Client: The target is a ribosomal-protein-alanine N-acetyltransferase from Paracoccaceae: MVNTLISPPTIRTERLVLRAPASEDLPAWTAFLASKRTAHVGGTKNEAEAFVDFAALIGHWTLRGYGRWMLVNPDNDELLGSVGLFYPVGWPEPEIAWTMFEAAEGKGYAFEAAIATRDFAYGNLGFNTVVSCIAPGNDRSIALAERMGAAFERYFQHADIGQMAVYRHLGPTECGH

My starting design is a 77-residue minibinder: MGMSLSEIQEELMRFLNKINQVAMEALYEYKEENDMSEEEFEKASEFLFKILRKLQRAAFKFFKKLEEEEEEEEEEN

This is the structural model for those sequences.
Amino acid sequence: MVNTLISPPTIRTERLVLRAPASEDLPAWTAFLASKRTAHVGGTKNEAEAFVDFAALIGHWTLRGYGRWMLVNPDNDELLGSVGLFYPVGWPEPEIAWTMFEAAEGKGYAFEAAIATRDFAYGNLGFNTVVSCIAPGNDRSIALAERMGAAFERYFQHADIGQMAVYRHLGPTECGH
Amino acid sequence: MGMSLSEIQEELMRFLNKINQVAMEALYEYKEENDMSEEEFEKASEFLFKILRKLQRAAFKFFKKLEEEEEEEEEEN
Repeated sequence: MVNTLISPPTIRTERLVLRAPASEDLPAWTAFLASKRTAHVGGTKNEAEAFVDFAALIGHWTLRGYGRWMLVNPDNDELLGSVGLFYPVGWPEPEIAWTMFEAAEGKGYAFEAAIATRDFAYGNLGFNTVVSCIAPGNDRSIALAERMGAAFERYFQHADIGQMAVYRHLGPTECGH
Repeated sequence: MGMSLSEIQEELMRFLNKINQVAMEALYEYKEENDMSEEEFEKASEFLFKILRKLQRAAFKFFKKLEEEEEEEEEEN
């Protein structure tokens, strides 16, 4: 085998399931990436670009041993977005990243999933620190990071996306690890 | 018009992060104006971030305690 396939573990929270991405998620992911809501994640994408993006979302698990889960309401299997660990080439450090579909906003789901992700990073993966990289002006994501206790640390210049703010999360000790 | 506890916490964290940004920008300007070495800048930046981080951690602990007290009062009623 060219590499070892990684089966993403499932995380269950009070209201949510964080599960492995599946091919059935591609249509919803494509629709999200075509929407105006992607301004803070690199702009709108067509079907071909969305396919590559989703393939990379899946492949990240194999390449890094961690990645982004699909966020699901367990009562009806509704796909709510994606939350997880993200460290593509060109990123300064591994980050907790979140993407919420419009219908799932304002319900505390991103916070709940991001906290679970941070606990996974510290408890299961042995991380000593983790960040979130957020575009300046993405007030909603900044507010979420701040609510989680993350601190603005520095700016980072990404070759394609431009200026990003690096927010450093509370460490393992502060999170009970 | 009163702010909830979580809204107050969010505003405070936003304010402290703004202070962090302003402080780091000021340190960079000082570095450029005074020919501070990269090593000196890195050490000063690390020290400044540690101070600001301690303030944010204290604020976070304070609001977490207040939220727990509010939840306990609601459960008792």

Where is the site?

Consultant: It spans the target's helical E146, R147 and E174, strand residues A151, F152, E153, Y155, Y167 and R168, and loop residues G149, A150 and H169 to G171. All structures and binding outcomes here are computed, not measured. Each candidate is compared with the parent, the best design so far. The starting design has no reliably modelled position on the target.

Client: What does R14Y do, in the binder's first helix?

Consultant: It is predicted to be damaging. An aromatic ring replaces a positive charge, but neither design docks convincingly, so contacts cannot explain the loss.

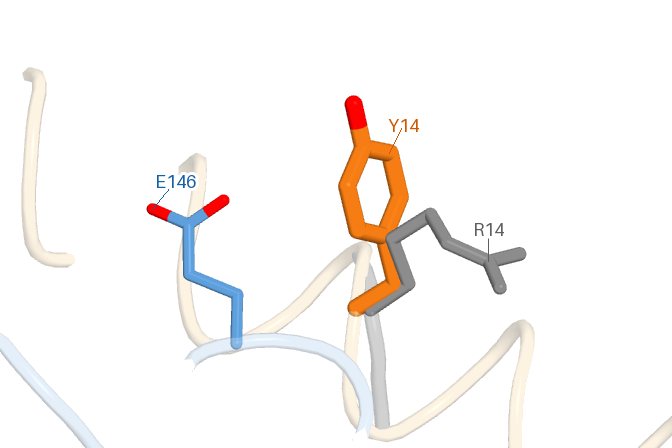
Binder edit R14Y near target E146, with the old binder laid onto the new pose, the old side chain gray, the new orange and target residues blue. These views use one predicted model apiece and draw its polar contacts as dashes; the description keeps to bonds found in a majority of the models.

Client: And N17S in the first helix, with F49Y in the second?

Consultant: Predicted binding is reduced. One edit shortens a polar side chain and the other adds a hydroxyl, but the placement stays too uncertain to blame either.

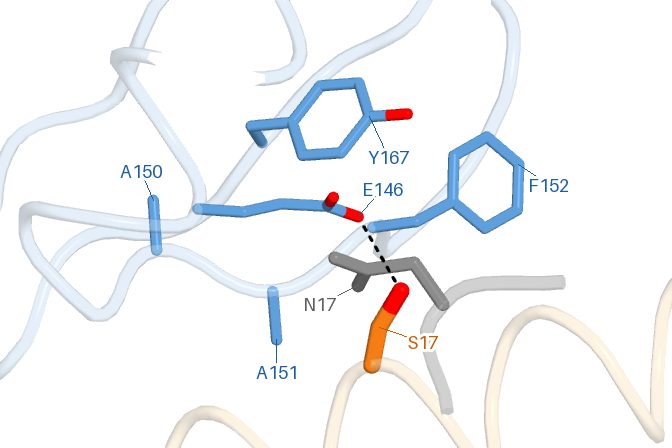
N17S with target E146, A150, A151, F152 and Y167.

Client: What if F49Y accompanies R14N?

Consultant: This candidate is also predicted to bind more weakly. Position 14 becomes short and neutral, and there is still no dependable interface to interpret.

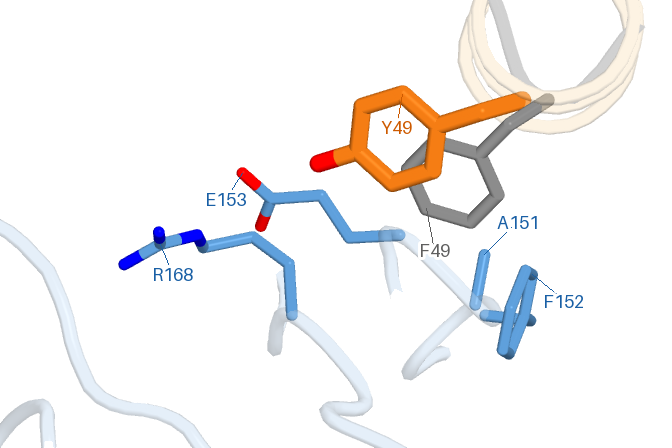
F49Y near target A151, F152, E153 and R168, with the old binder overlaid on the new pose.

Client: How about F49L and R53V, both in the second helix?

Consultant: The pair is predicted to destabilize the complex. Both side chains become smaller and aliphatic, and the binding mode remains unresolved.

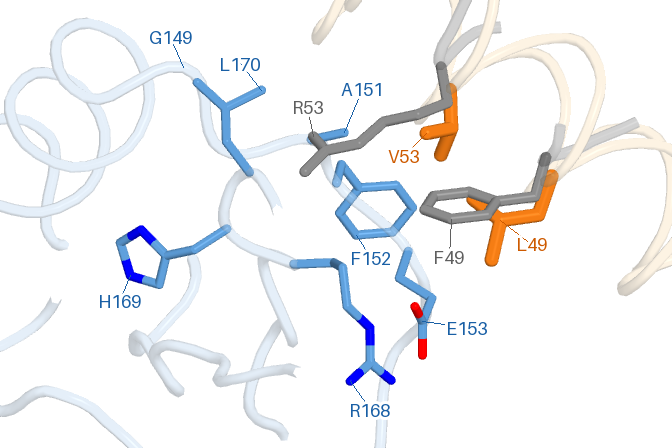
R53V and F49L with target A151, F152, E153, R168 and H169.

Client: R14Q with F49M?

Consultant: Predicted binding falls. A charge and a ring give way to flexible, neutral side chains, again without a trustworthy pose to show why that matters.

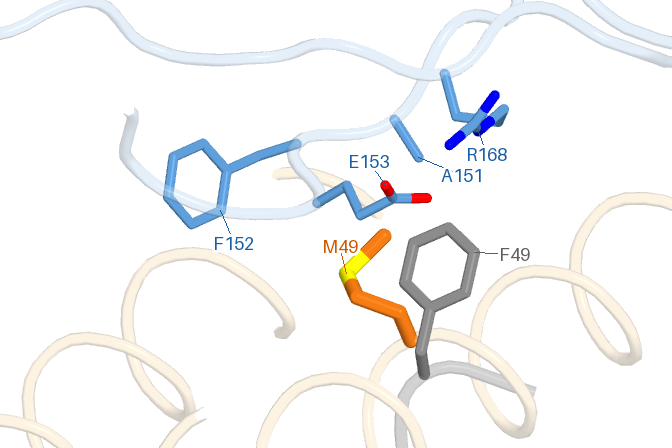
F49M with target A151, F152, E153 and R168.

Client: What about R53Y alone?

Consultant: It is predicted to be strongly advantageous, and this candidate becomes the parent. The binder now docks in a defined way, with Y53 lying against target A151, R168 and H169 and hydrogen bonding to the H169 backbone. Tyrosine plausibly suits this spot because it offers both a flat packing surface and a hydroxyl, whereas arginine would bring a positive charge close to R168.

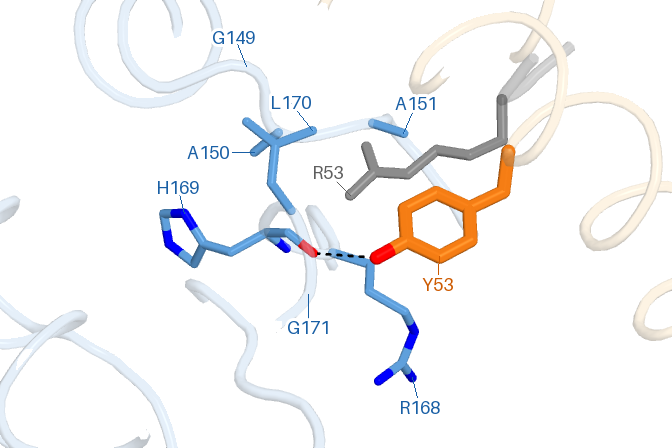
R53Y with target A151, R168, H169, L170 and G171.

Client: On that parent, what do F49K and Q56F do?

Consultant: Predicted binding is sharply reduced. Binder F49 rests on target A151, F152, E153 and R168; lysine keeps only E153 of those and meets the like-charged R154. Binder F56 extends the glutamine's contact with A151 to G149 and A150, and binder Q21 gains a hydrogen bond to target Y167. Lost ring packing and charge repulsion are likely costs, though the edits are not separated.

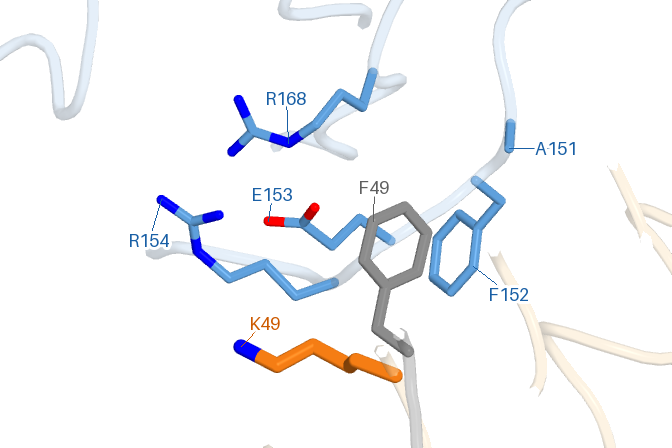
F49K with target A151, F152, E153, R154 and R168.

Client: And R57V with F60Y, further along that helix?

Consultant: They are predicted to be tolerated, and the parent stays. Valine still touches target E174 but loses the arginine's salt bridge, while either ring at 60 sits on target L170. The bridge from binder R14 to target E146 also disappears, which suggests neither bridge is essential.

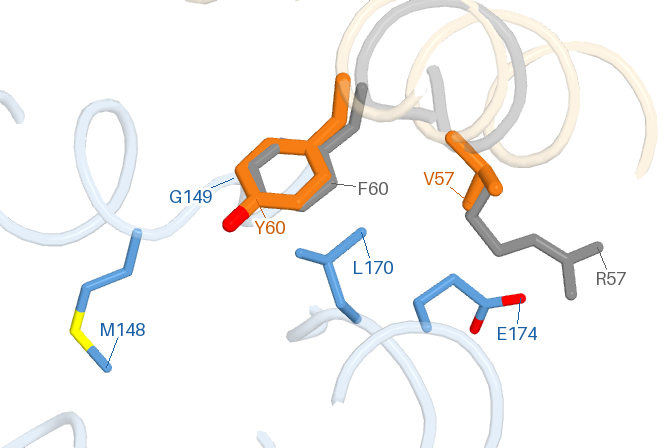
F60Y and R57V with target M148, G149, L170 and E174.

Client: Suppose F60Y comes with E10H instead.

Consultant: Predicted binding is essentially unchanged, so neither is kept. Binder E10 packs against target R147 and forms a salt bridge with it. Histidine gives up the bridge but touches E146 and R147 and hydrogen bonds to the A143 backbone, which may compensate. Y60 stays on L170.

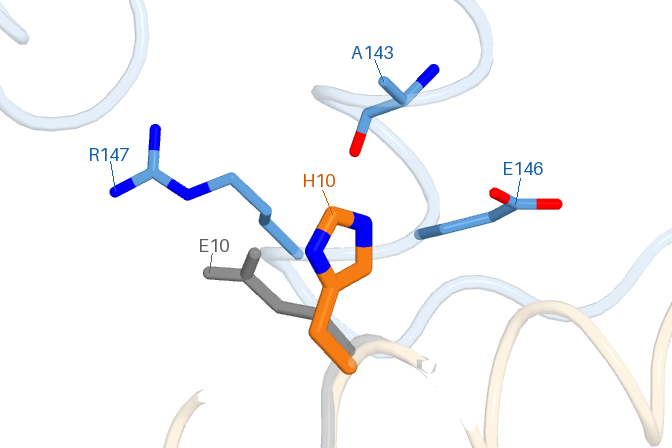
E10H with target A143, E146 and R147.

Client: What about E76K, near the binder's C-terminus?

Consultant: The edit is predicted to be neutral and is not retained. Neither side chain has a lasting contact with the target, which probably explains why reversing the charge matters so little.

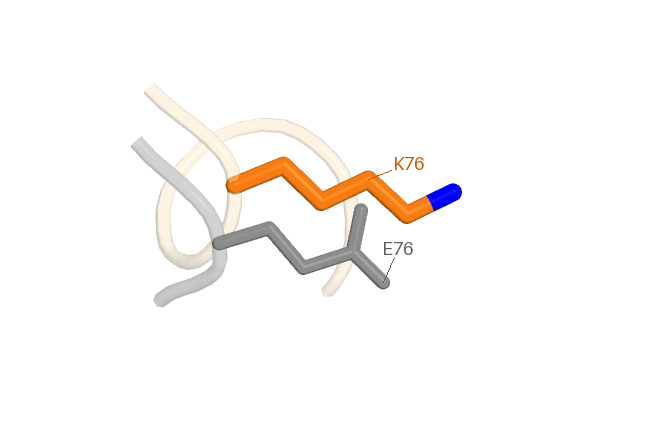
E76K, with no target residue close enough to draw.

Client: Q56Y together with F60S?

Consultant: That pair is predicted to destabilize the complex severely. Binder Y56 adds target G149 and A150 to the A151 contact and hydrogen bonds to the A150 backbone, but serine at 60 hardly reaches L170. The binder shifts, and its E10 no longer packs against target R147. Losing the ring at 60 may remove a support, although both candidates with a ring at 56 fare badly, so bulk there is also suspect.

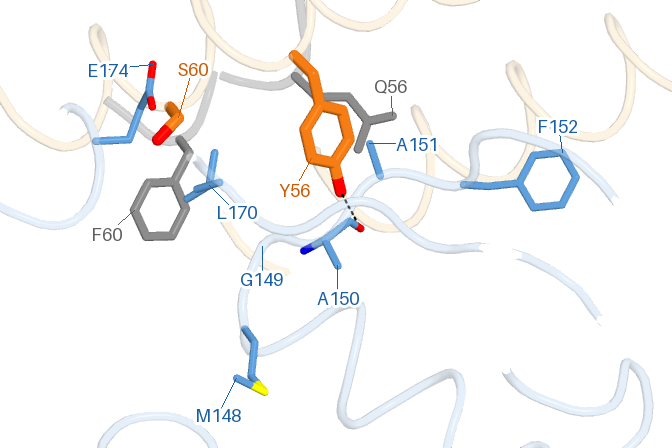
Q56Y and F60S with target G149, A150, A151 and L170.

Client: How do Y53W and K61F fare?

Consultant: The candidate is predicted to bind more weakly. Tryptophan keeps the tyrosine's neighbours and adds target L170, but loses the hydrogen bond to the H169 backbone. Phenylalanine at 61 touches target E174 as lysine does, without a complementary charge. Either change could outweigh the hydrogen bond that binder Q21 gains to target Y167.

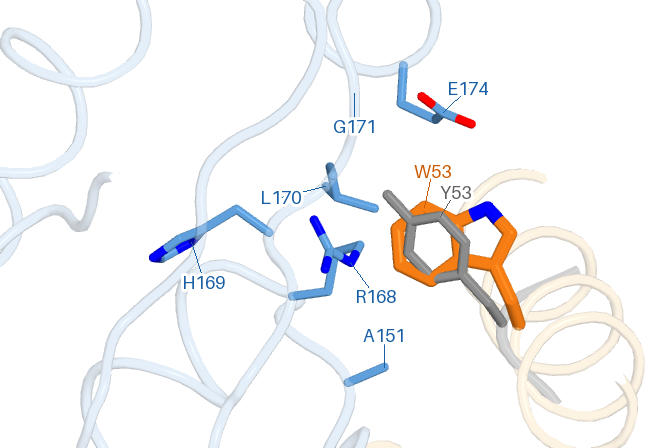
Y53W with target A151, R168, H169 and L170.

Client: Back in the first helix, what about Q9Y and Q21M?

Consultant: Predicted binding is improved, and both edits join R53Y in the new parent. Binder Q9 has no persistent contact, whereas tyrosine lies on target G149, where the absence of a side chain can let a ring approach the backbone. M21 meets target F152 as glutamine does, but offers that ring a more hydrophobic partner. Either or both could supply the gain.

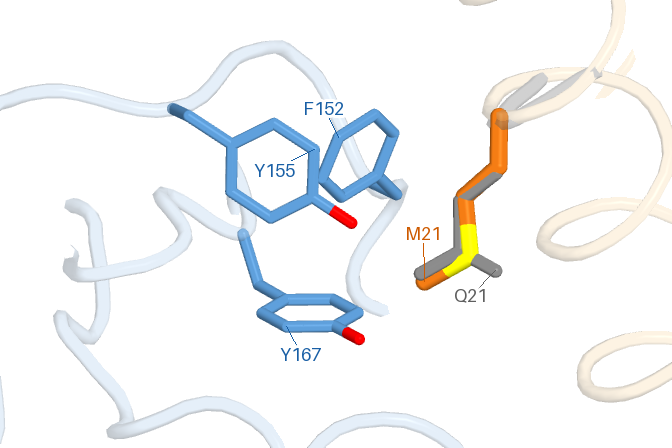
Q21M with target F152, Y155 and Y167.

Client: And E74D on this parent?

Consultant: It is predicted to be tolerated, without displacing the parent. Neither acid engages the target steadily. The salt bridge between binder R14 and target E146 drops out, again at no evident cost.

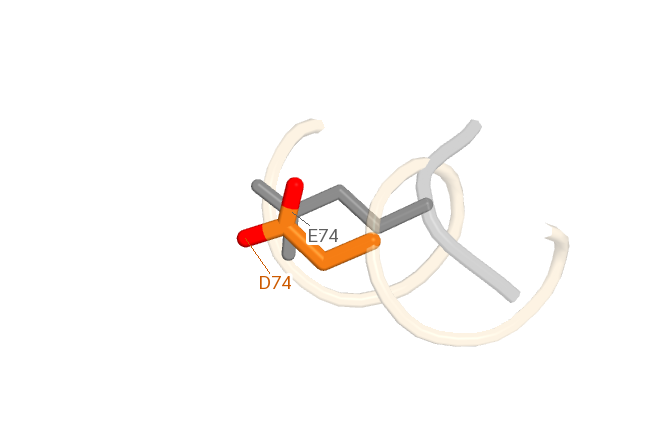
E74D, with no target residue within drawing range.

Client: What do R57V and F60Y do in this background?

Consultant: Predicted binding stays about level, so the parent stands. Binder R57 here touches target E174 without a salt bridge, and valine preserves the contact. Y60 covers target L170 and E174 like phenylalanine and adds a hydrogen bond to the E174 backbone, with no net benefit for the pair.

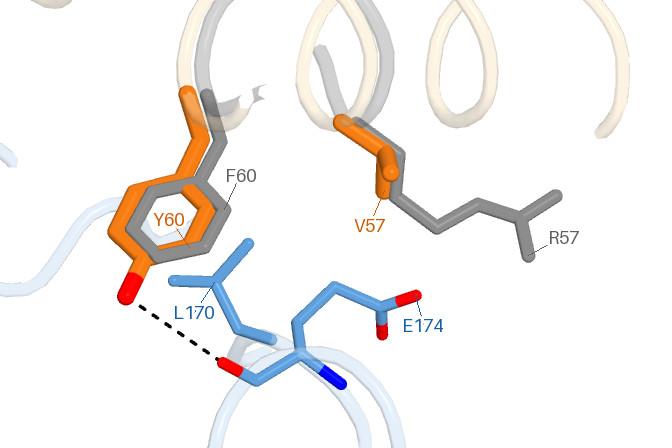
F60Y and R57V with target L170 and E174.

Client: And F60Y with L52H?

Consultant: This combination is predicted to be damaging. Y60 makes the same contacts as just before, and neither residue at 52 holds onto the target. Since other pairings with F60Y are tolerated, suspicion falls on histidine, though the interface does not explain why.

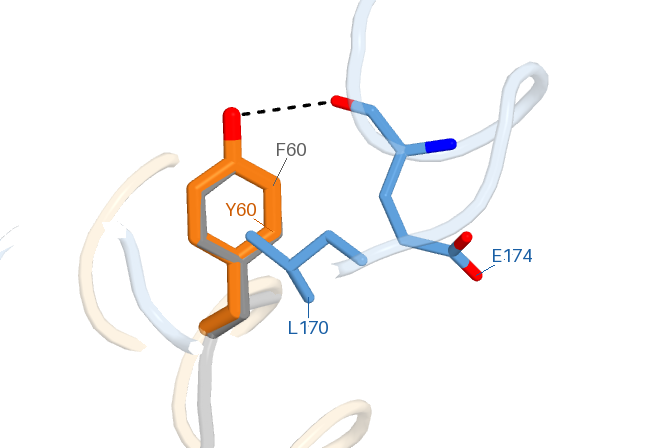
F60Y with target L170 and E174.

Client: What if L52H is paired with Y28N, in the first helix?

Consultant: Predicted binding is reduced here too. Binder H52 now touches target A151, while position 28 makes no regular contact before or after. Both edits make the side chain more polar, so they may disturb packing between the binder's own helices, but that is an inference.

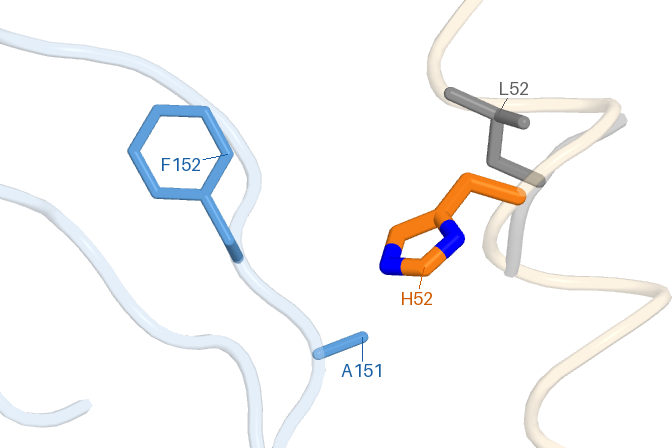
L52H with target A151 and F152.

Client: And E10L with L52H?

Consultant: This candidate is predicted to bind far more weakly. Leucine at 10 lies against target E146 and R147 but cannot form the glutamate's salt bridge, and H52 again touches A151. Binder Y9 loses target G149, and binder M13 loses E146. Unlike histidine at 10, leucine offers this charged patch no polar group, which may add to any cost of L52H.

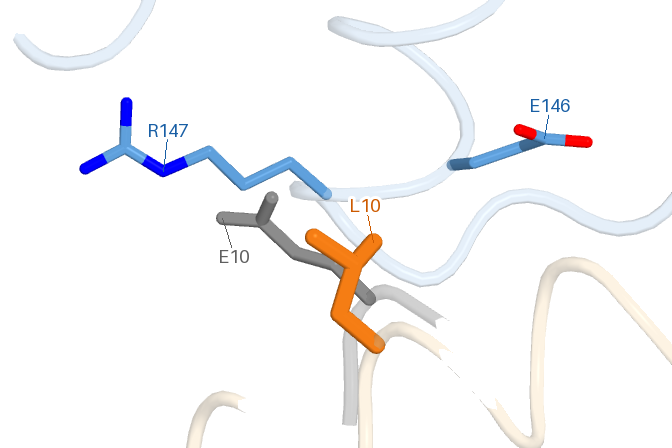
E10L with target E146 and R147.

Client: Which design is best overall?

Consultant: The one carrying Q9Y, Q21M and R53Y, predicted to bind far more tightly than the start, with a confidently modelled interface: MGMSLSEIYEELMRFLNKINMVAMEALYEYKEENDMSEEEFEKASEFLFKILYKLQRAAFKFFKKLEEEEEEEEEEN

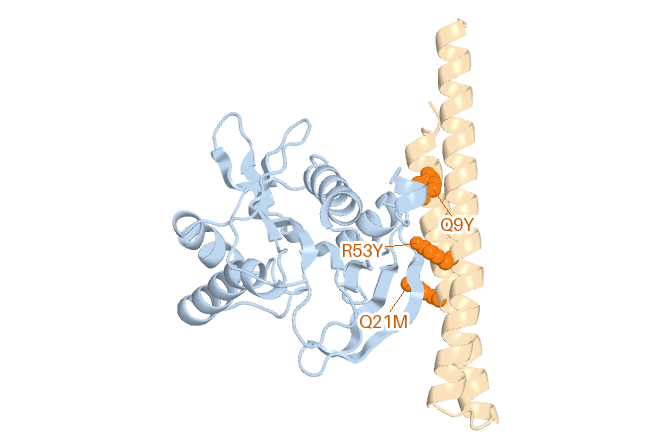
The final complex, with the target pale blue, the binder pale orange and the side chains changed by Q9Y, Q21M and R53Y as orange spheres.

Client: So what does this target want from a binder?

Consultant: The predictions favor tyrosine at binder position 53 most clearly; in this design it packs against target R168 and hydrogen bonds to the backbone of H169 and G171. The same helix supplies F49 over target A151, F152, E153 and R168, Q56 against A151, and phenylalanine or tyrosine at 60 over L170 and E174. Position 57 accepts arginine or valine, at least alongside Y60.

In the first helix, the predictions favor Y9 on target G149 together with M21 on F152, and glutamate or histidine at 10 beside R147. Binder M13 covers E146 and G149, M24 also meets F152, and the amides N17 and N20 hydrogen bond to the F152 backbone, with N17 reaching A150 too. The R14 salt bridge looks dispensable, and the edits at 74 and 76 make little predicted difference.

What to avoid is less certain, because the evidence comes from paired edits: lysine at 49, rings at 56, serine at 60, histidine at 52, leucine at 10, and W53 with F61 all appear in candidates predicted to bind more weakly.